# Tuning a minibinder against an EF-hand calcium-binding protein

The binder covers a helical surface on N-terminal EF-hand calcium-binding protein 1-like, from Clupeocephala. Leucines and aromatic residues near the start of the target sequence, which may represent a single domain, form one part of this surface. Later helical segments add a mixture of nonpolar, polar and charged side chains.

Target sequence: LFHSLFDILYDGKLSFEEFKAYFADGILTTDELRELFYSIDGRQTNNLDTDKLSDYFSQHLGEYLDVLSALEKLNVAVLKAMDKTKEEYQGSSVLGQFVTRFMLRETSSQLLSLQMSLQCAMEAVEVQSSTTPSGSSEKPEETKNGF

The starting design is a three-helix minibinder of 69 residues: MKEHFLFIMLLIRKAALNAESIEEQIEIAKEALKYLDKFDDGGDPELKEMRENKKEQYKPRLKFLEENR

Co-folded model of the target and the binder:
Amino acid sequence: LFHSLFDILYDGKLSFEEFKAYFADGILTTDELRELFYSIDGRQTNNLDTDKLSDYFSQHLGEYLDVLSALEKLNVAVLKAMDKTKEEYQGSSVLGQFVTRFMLRETSSQLLSLQMSLQCAMEAVEVQSSTTPSGSSEKPEETKNGF
Amino acid sequence: MKEHFLFIMLLIRKAALNAESIEEQIEIAKEALKYLDKFDDGGDPELKEMRENKKEQYKPRLKFLEENR
Repeated sequence: LFHSLFDILYDGKLSFEEFKAYFADGILTTDELRELFYSIDGRQTNNLDTDKLSDYFSQHLGEYLDVLSALEKLNVAVLKAMDKTKEEYQGSSVLGQFVTRFMLRETSSQLLSLQMSLQCAMEAVEVQSSTTPSGSSEKPEETKNGF
Repeated sequence: MKEHFLFIMLLIRKAALNAESIEEQIEIAKEALKYLDKFDDGGDPELKEMRENKKEQYKPRLKFLEENR
């Protein structure tokens, strides 16, 4: 992945081998990945433009495009808060220090809860894909655990 | 475009997560910052904010990695 990244950023294109290295999920076969790769770029040139690949992803991301944008904003907010804490904690009042410690723990707890909910969903999807790729009914959505 | 920017950031992230050494992590962070410096946000304020936010993530990460090599 490391060496592939430099080439991709330089020329804005992926070969099939680079695509496979980034996107193999252990569920699709190499032949299925090849079919997907060439279906995105109908020219069959073994040089998939990252613009076309990103367009394909954005058309099929559904709610996850919004999730990616929100994750970016969340990352910035958390990093800013942590930088502020690093700079200001020792000089803060007793109350200021207490609130800071409380919010660090609360933020960490909420992030952990969200990650655990996503992990459960990921495991359910992987089980469905591994056991019955064509005939599986969706599982009931009776459990909405998480935050 | 936002979608292309987010997609490239995702590729960079996947490379970083699969890096096998601190030296690879350093080079990926350098390439990320290089891409971010060259990225044309086209005057879109949301893209400009996203670009600057990513720079502020990778700059201290690179500094940390270089100091702990």

All structures and binding outcomes here are computed predictions, not measurements. Each candidate is built from the best design so far and compared with it, and every change is to the binder.

## 1. Glu3→Asp + Phe7→Pro

Glu3→Asp + Phe7→Pro is predicted to weaken binding. In the starting design's first helix, Glu3 rests against target Ser58 and Leu65, while Phe7 sits among target Phe23, Leu53, Ser54 and Phe57. The candidate has no reliable bound arrangement. Proline removes the aromatic ring and tends to disrupt helices, making it the likelier cause, though the changes are not separated here.

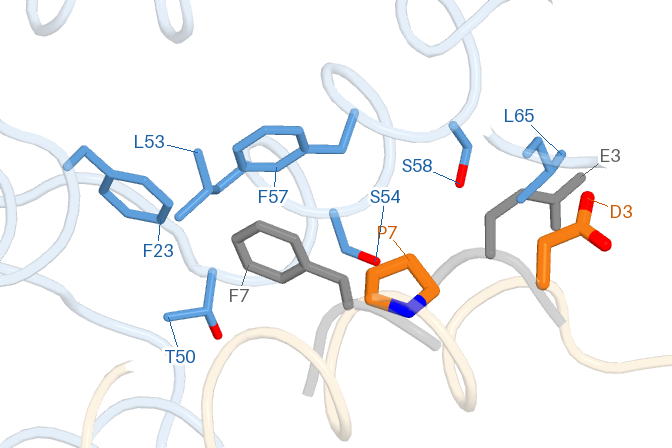
Phe7→Pro and Glu3→Asp near target Phe23, Leu53, Phe57 and Ser58, with old side chains gray, new ones orange and target residues blue. Throughout, dashed lines are the polar contacts of just the one model drawn; the text follows the consensus of the predictions, so the two can differ.

## 2. Phe7→Tyr

With Phe7→Tyr, the binder is expected to hold the target more loosely. Again, it cannot be placed with confidence. Tyrosine adds only a hydroxyl, which suggests that the largely nonpolar pocket around target Phe23, Leu53 and Phe57 has little room for a polar group.

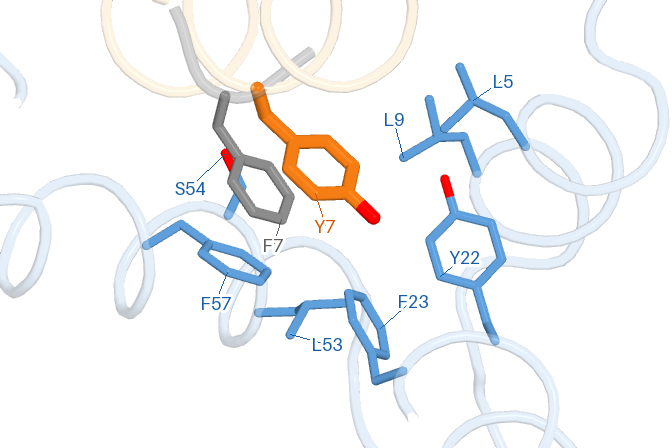
Phe7→Tyr with target Phe23, Leu53, Ser54 and Phe57.

## 3. Asn53→Ser + Gln57→Met

Relative to the best design so far, Asn53→Ser + Gln57→Met is predicted to bind about the same. In the third helix, serine keeps asparagine's contact with target Val76, and methionine keeps glutamine's with target Leu79. The more hydrophobic methionine finds no new partner, and the pair is not retained.

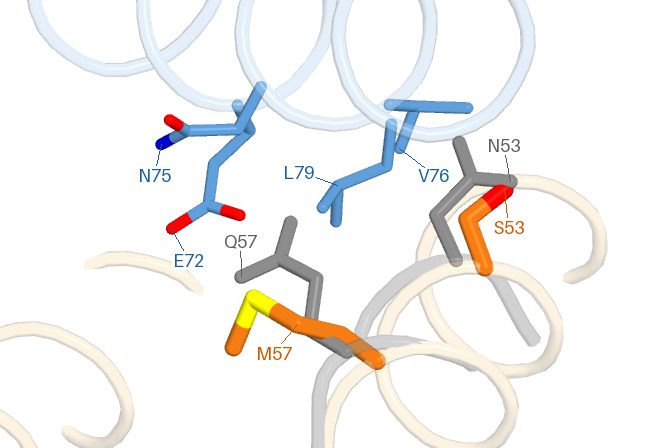
Gln57→Met and Asn53→Ser beside target Val76 and Leu79.

## 4. Ala16→Phe + Pro60→Leu

The model estimates that Ala16→Phe + Pro60→Leu boosts binding. Position 16, in the first helix, makes no lasting target contact as either residue. In the third helix, Pro60 also lacks one, but leucine reaches target Leu79, Lys80 and Asp83. Nearby, binder Glu56 gains contact with target Lys80, and binder Arg61 hydrogen-bonds to target Asn75.

Leucine plausibly supplies both nonpolar surface and a more regular helix, although a contribution from Phe16 cannot be excluded. Both changes are carried forward.

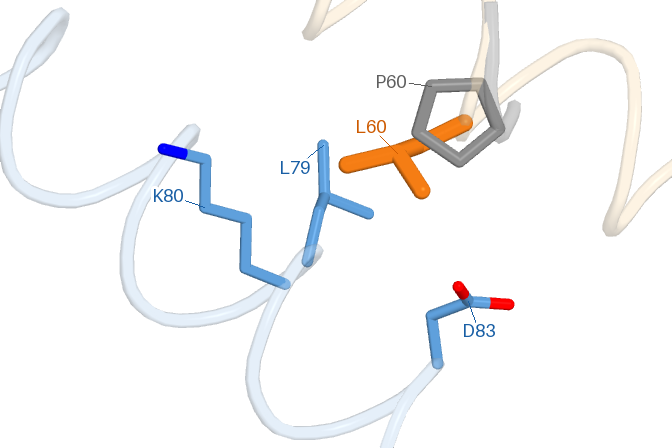
Pro60→Leu with target Leu79, Lys80 and Asp83, the earlier binder superimposed on the candidate's pose.

## 5. Lys54→Gln

The predicted effect of Lys54→Gln is to improve binding. Lys54, in the third helix, forms a salt bridge with target Glu72, and glutamine replaces it with a hydrogen bond. A neutral amide may satisfy this carboxylate at a lower cost in shedding water. Contacts also shift along the first helix, so the gain may not be wholly local. Gln54 is kept.

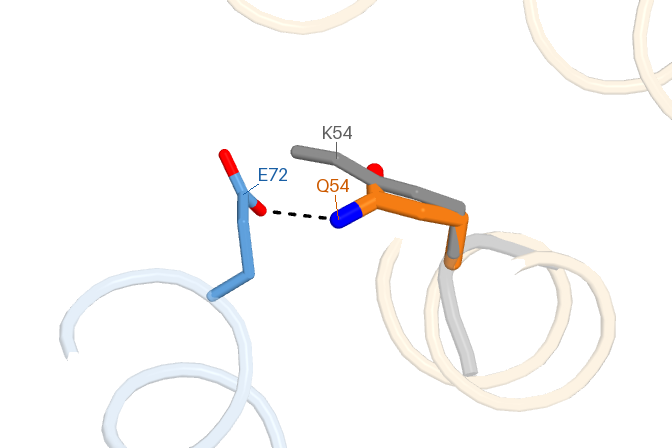
Lys54→Gln beside target Glu72.

## 6. Glu3→Asp + Glu67→Arg

Glu3→Asp + Glu67→Arg leaves predicted binding essentially unchanged. Asp3 retains the contacts with target Ser58 and Leu65 and adds a hydrogen bond to Ser58. At the end of the third helix, Arg67 trades a salt bridge with target Lys86 for contact between like charges. These effects may cancel, and neither change is adopted. The tolerance of Asp3 here points further to proline as the problem in candidate 1.

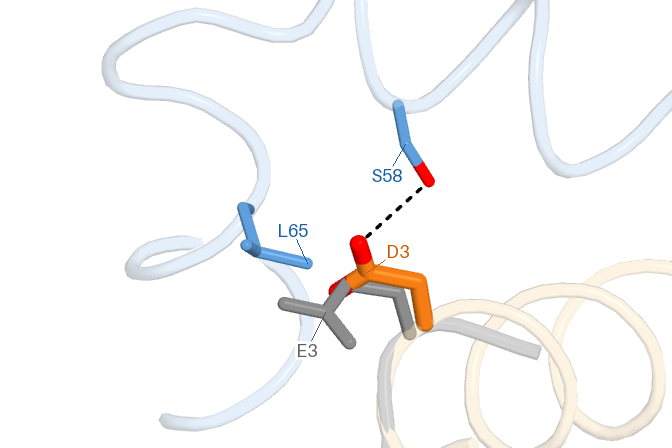
Glu3→Asp with target Ser58 and Leu65.

## 7. Tyr35→Met + Arg61→Tyr

With Tyr35→Met + Arg61→Tyr, the modelled binder grips less tightly. Methionine preserves the second helix's contact with target Leu9. Tyr61 still lies against target Leu79 but loses arginine's hydrogen bond to target Asn75. Arginine may suit this spot because it combines a nonpolar stem with a hydrogen-bonding tip, though losing the ring at position 35 could also matter.

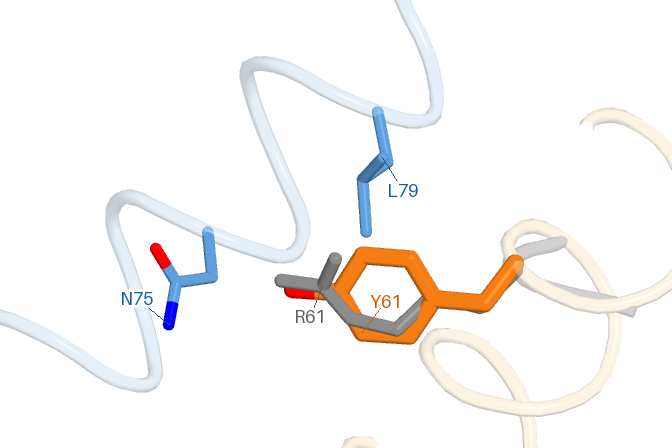
Arg61→Tyr with target Asn75 and Leu79.

## 8. Leu11→Tyr + Phe64→Lys

Against the best design so far, Leu11→Tyr + Phe64→Lys is predicted to bind far worse. Leu11, in the first helix, nestles against target Tyr22 and Phe23. Phe64, in the third, covers target Leu79, Met82 and Asp83. No dependable complex emerges after the changes. Tyrosine may crowd the first site and lysine brings charge to the second, so either could be responsible.

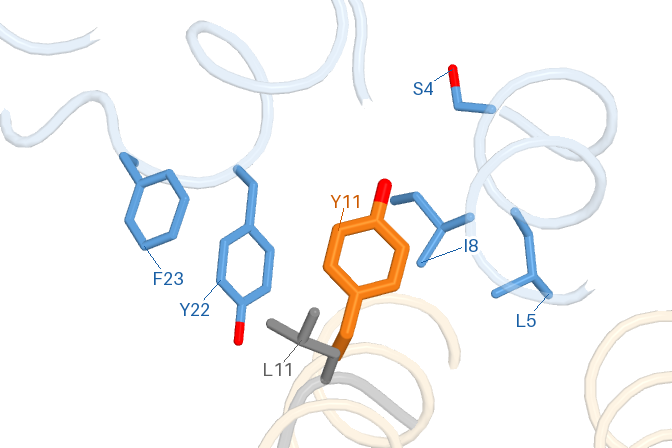
Leu11→Tyr near target Leu5, Tyr22 and Phe23.

## 9. Glu24→Asp + Leu60→Phe

The model estimates that Glu24→Asp + Leu60→Phe sharply diminishes binding. In the second helix, the shorter Asp24 only grazes target Phe2, which glutamate lies against. Phe60 keeps target Leu79 and Asp83 but loses Lys80, and binder Arg61 no longer hydrogen-bonds to target Asn75. Lost reach at one site and an awkward ring at the other may both contribute.

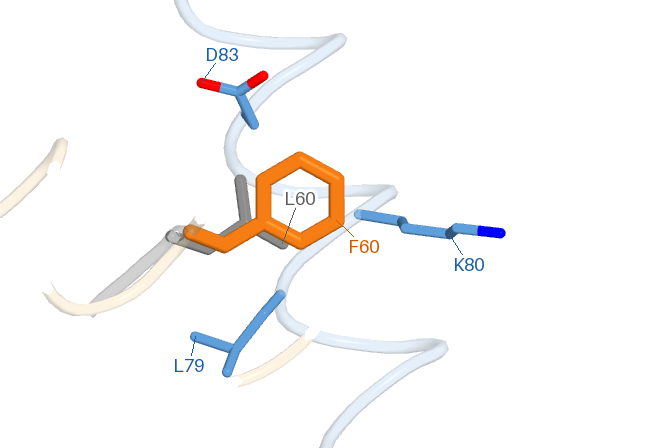
Leu60→Phe with target Leu79, Lys80 and Asp83.

## 10. Leu6→Ile

In the prediction, Leu6→Ile leaves binding much as it was. Leucine in the first helix contacts target Ser69, whereas isoleucine just brushes target Leu65 and Leu68. Binder His4 moves its hydrogen bond from target Ser54 to Thr50. Position 6 appears to accept either nonpolar shape, and leucine stays.

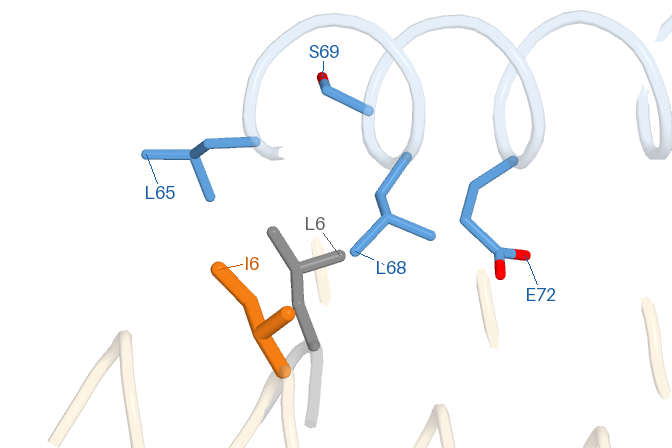
Leu6→Ile near target Leu65, Leu68 and Ser69.

## 11. Leu10→Tyr + Glu56→Ala

Leu10→Tyr + Glu56→Ala weakens predicted binding. Leu10, in the first helix, scarcely reaches target Leu68, while tyrosine makes contact with target Phe23. Ala56 gives up glutamate's salt bridge and most of its contact with target Lys80. That loss may outweigh the new aromatic contact, or the tyrosine may itself fit poorly.

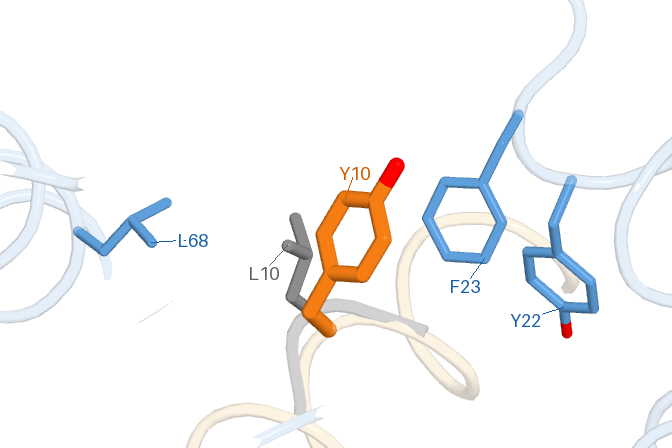
Leu10→Tyr with target Tyr22, Phe23 and Leu68.

## 12. Ile12→Phe + Lys14→Arg

With Ile12→Phe + Lys14→Arg, looser binding is expected. Phe12 meets the same target residues as isoleucine, Leu5 and Leu9. Arg14 stays against target Tyr22 and hydrogen-bonds to its backbone, but loses lysine's contact with target Leu1. Binder His4, Leu6 and Leu11 also lose interactions, suggesting that the larger side chains unsettle the first helix.

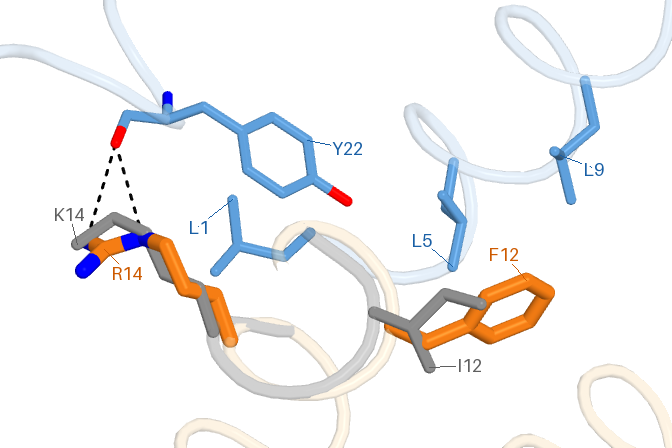
Ile12→Phe and Lys14→Arg with target Leu1, Leu5, Leu9 and Tyr22.

## 13. Lys14→Tyr

Relative to the best design so far, Lys14→Tyr probably binds worse, according to the model. Both side chains contact target Leu1 and Tyr22, so the local partners do not explain the result. Binder His4, Leu6 and Ala15 lose contacts, however. As with arginine, a bulkier end group may shift the helix.

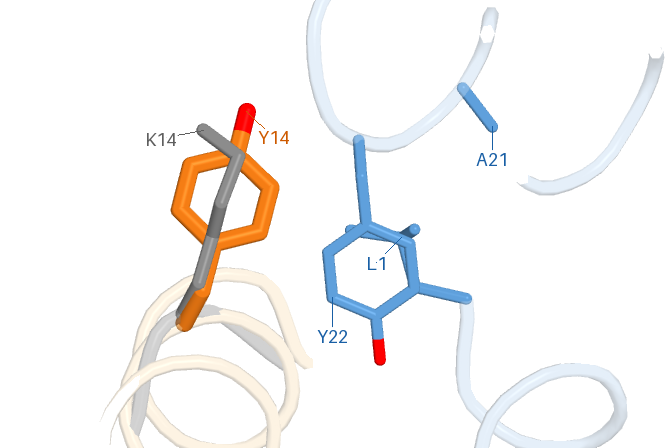
Lys14→Tyr beside target Leu1, Ala21 and Tyr22.

## 14. Leu11→Gln + Glu31→Lys

The model estimates that Leu11→Gln + Glu31→Lys greatly reduces binding. Gln11 keeps only marginal contact with target Tyr22 and Phe23 and loses the backbone hydrogen bond to Tyr22. Lys31, in the second helix, still meets target Phe6, as glutamate does. Placing a polar amide against aromatic rings seems the likelier cause, but the charge reversal is not tested alone.

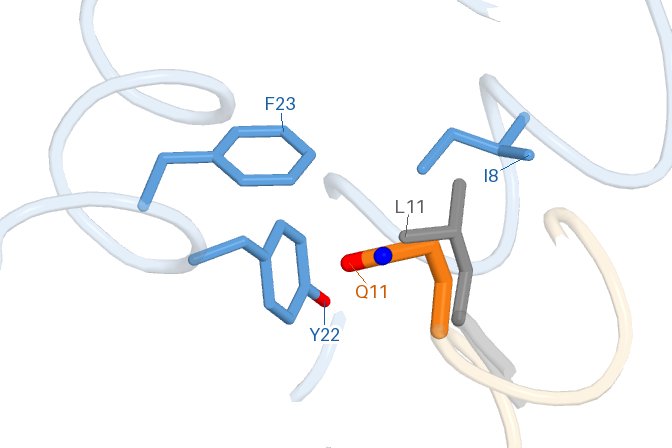
Leu11→Gln with target Ile8, Tyr22 and Phe23.

## 15. Glu56→Gln + Leu60→Phe

The computed effect of Glu56→Gln + Leu60→Phe is to reduce binding. Neutral Gln56 loses the salt bridge to target Lys80 and finds no stable replacement. Phe60 also leaves Lys80, contacting target Leu79, Met82 and Asp83. Together with candidates 9 and 11, this suggests that engaging Lys80 matters, although neither position is changed in isolation.

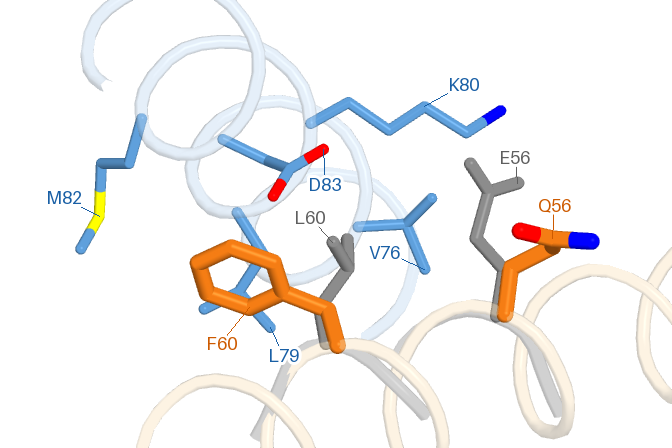
Leu60→Phe and Glu56→Gln with target Leu79, Lys80, Met82 and Asp83.

## 16. Glu31→Asp + Met50→His

Glu31→Asp + Met50→His is predicted to strengthen binding. Asp31 maintains the contact with target Phe6. In the third helix, Met50 has no regular partner, whereas histidine lies against target Glu72 and hydrogen-bonds to it. Binder Asn53 now does the same, while binder Arg13 loses its salt bridge to that residue.

This cluster of polar side chains around the carboxylate plausibly explains the gain and echoes Lys54→Gln, though Asp31 may share the credit. Both changes are carried forward.

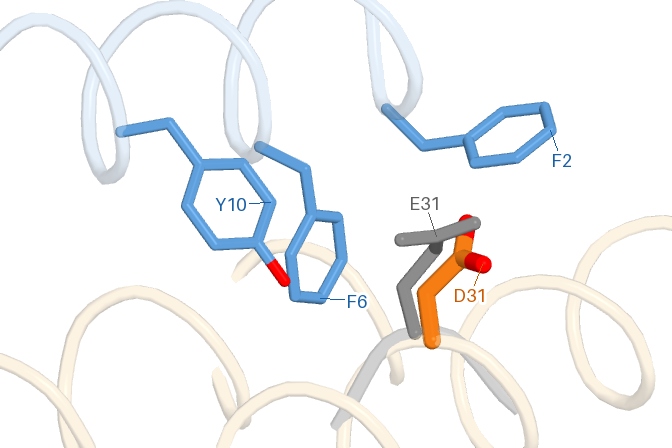
Glu31→Asp with target Phe2, Phe6 and Tyr10.

## 17. Leu6→Asp + Phe64→Ile

With Leu6→Asp + Phe64→Ile, the binder is expected to hold the target far more loosely. Asp6 loses leucine's light contacts with target Leu65, Ser69 and Glu72. Ile64 only skims target Leu79 and Met82 and no longer reaches Asp83. Binder His50 also disengages from target Glu72. Isoleucine may be too small to replace the ring, and aspartate may be repelled by Glu72.

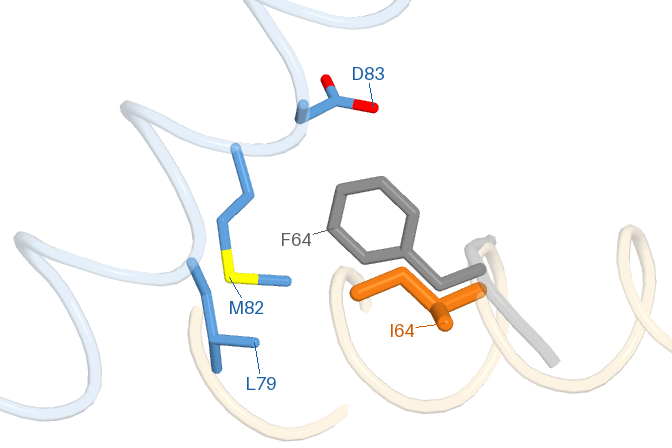
Phe64→Ile with target Leu79, Met82 and Asp83.

## What the predictions favor

Candidate 16 is the best design overall, with a confidently modelled interface and far better predicted binding than the start. It carries Ala16→Phe + Glu31→Asp + Met50→His + Lys54→Gln + Pro60→Leu.

Final sequence: MKEHFLFIMLLIRKAFLNAESIEEQIEIAKDALKYLDKFDDGGDPELKEHRENQKEQYKLRLKFLEENR

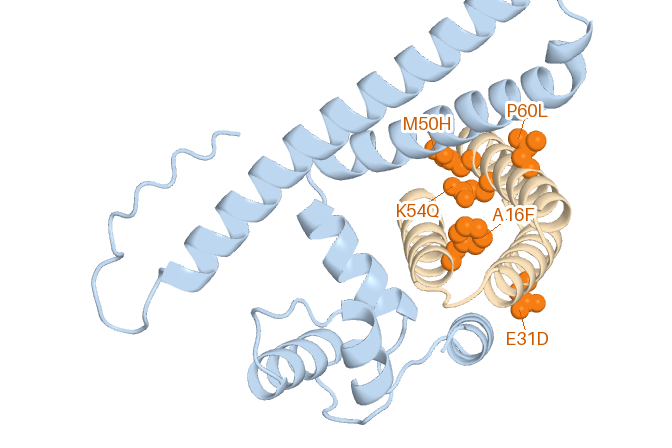
The final complex, with the target pale blue, the binder pale orange and side chains that differ from the start as orange spheres.

On the binder's first helix, the predictions favor closely fitting nonpolar side chains: Phe7 among target Phe23, Leu53 and Phe57, Leu11 against target Leu5 and Phe23, and Ile12 against target Phe6 and Leu9. Slender Lys14 is preferred beside target Tyr22. On the second helix, Glu24 has the length to reach target Phe2.

On the third helix, they favor hydrogen-bond donors around target Glu72, supplied by His50, Asn53 and Gln54. Leu60 and Phe64 cover the patch around target Leu79, flanked by acidic Glu56 near target Lys80 and by Arg61 bonding to target Asn75.

The clearest things to avoid are a hydroxyl on the ring at binder position 7 and an aromatic ring at 14, each tested alone. Paired changes also argue against proline at 7, polar groups at 11, phenylalanine at 60, and removing the acid at 56 or the ring at 64.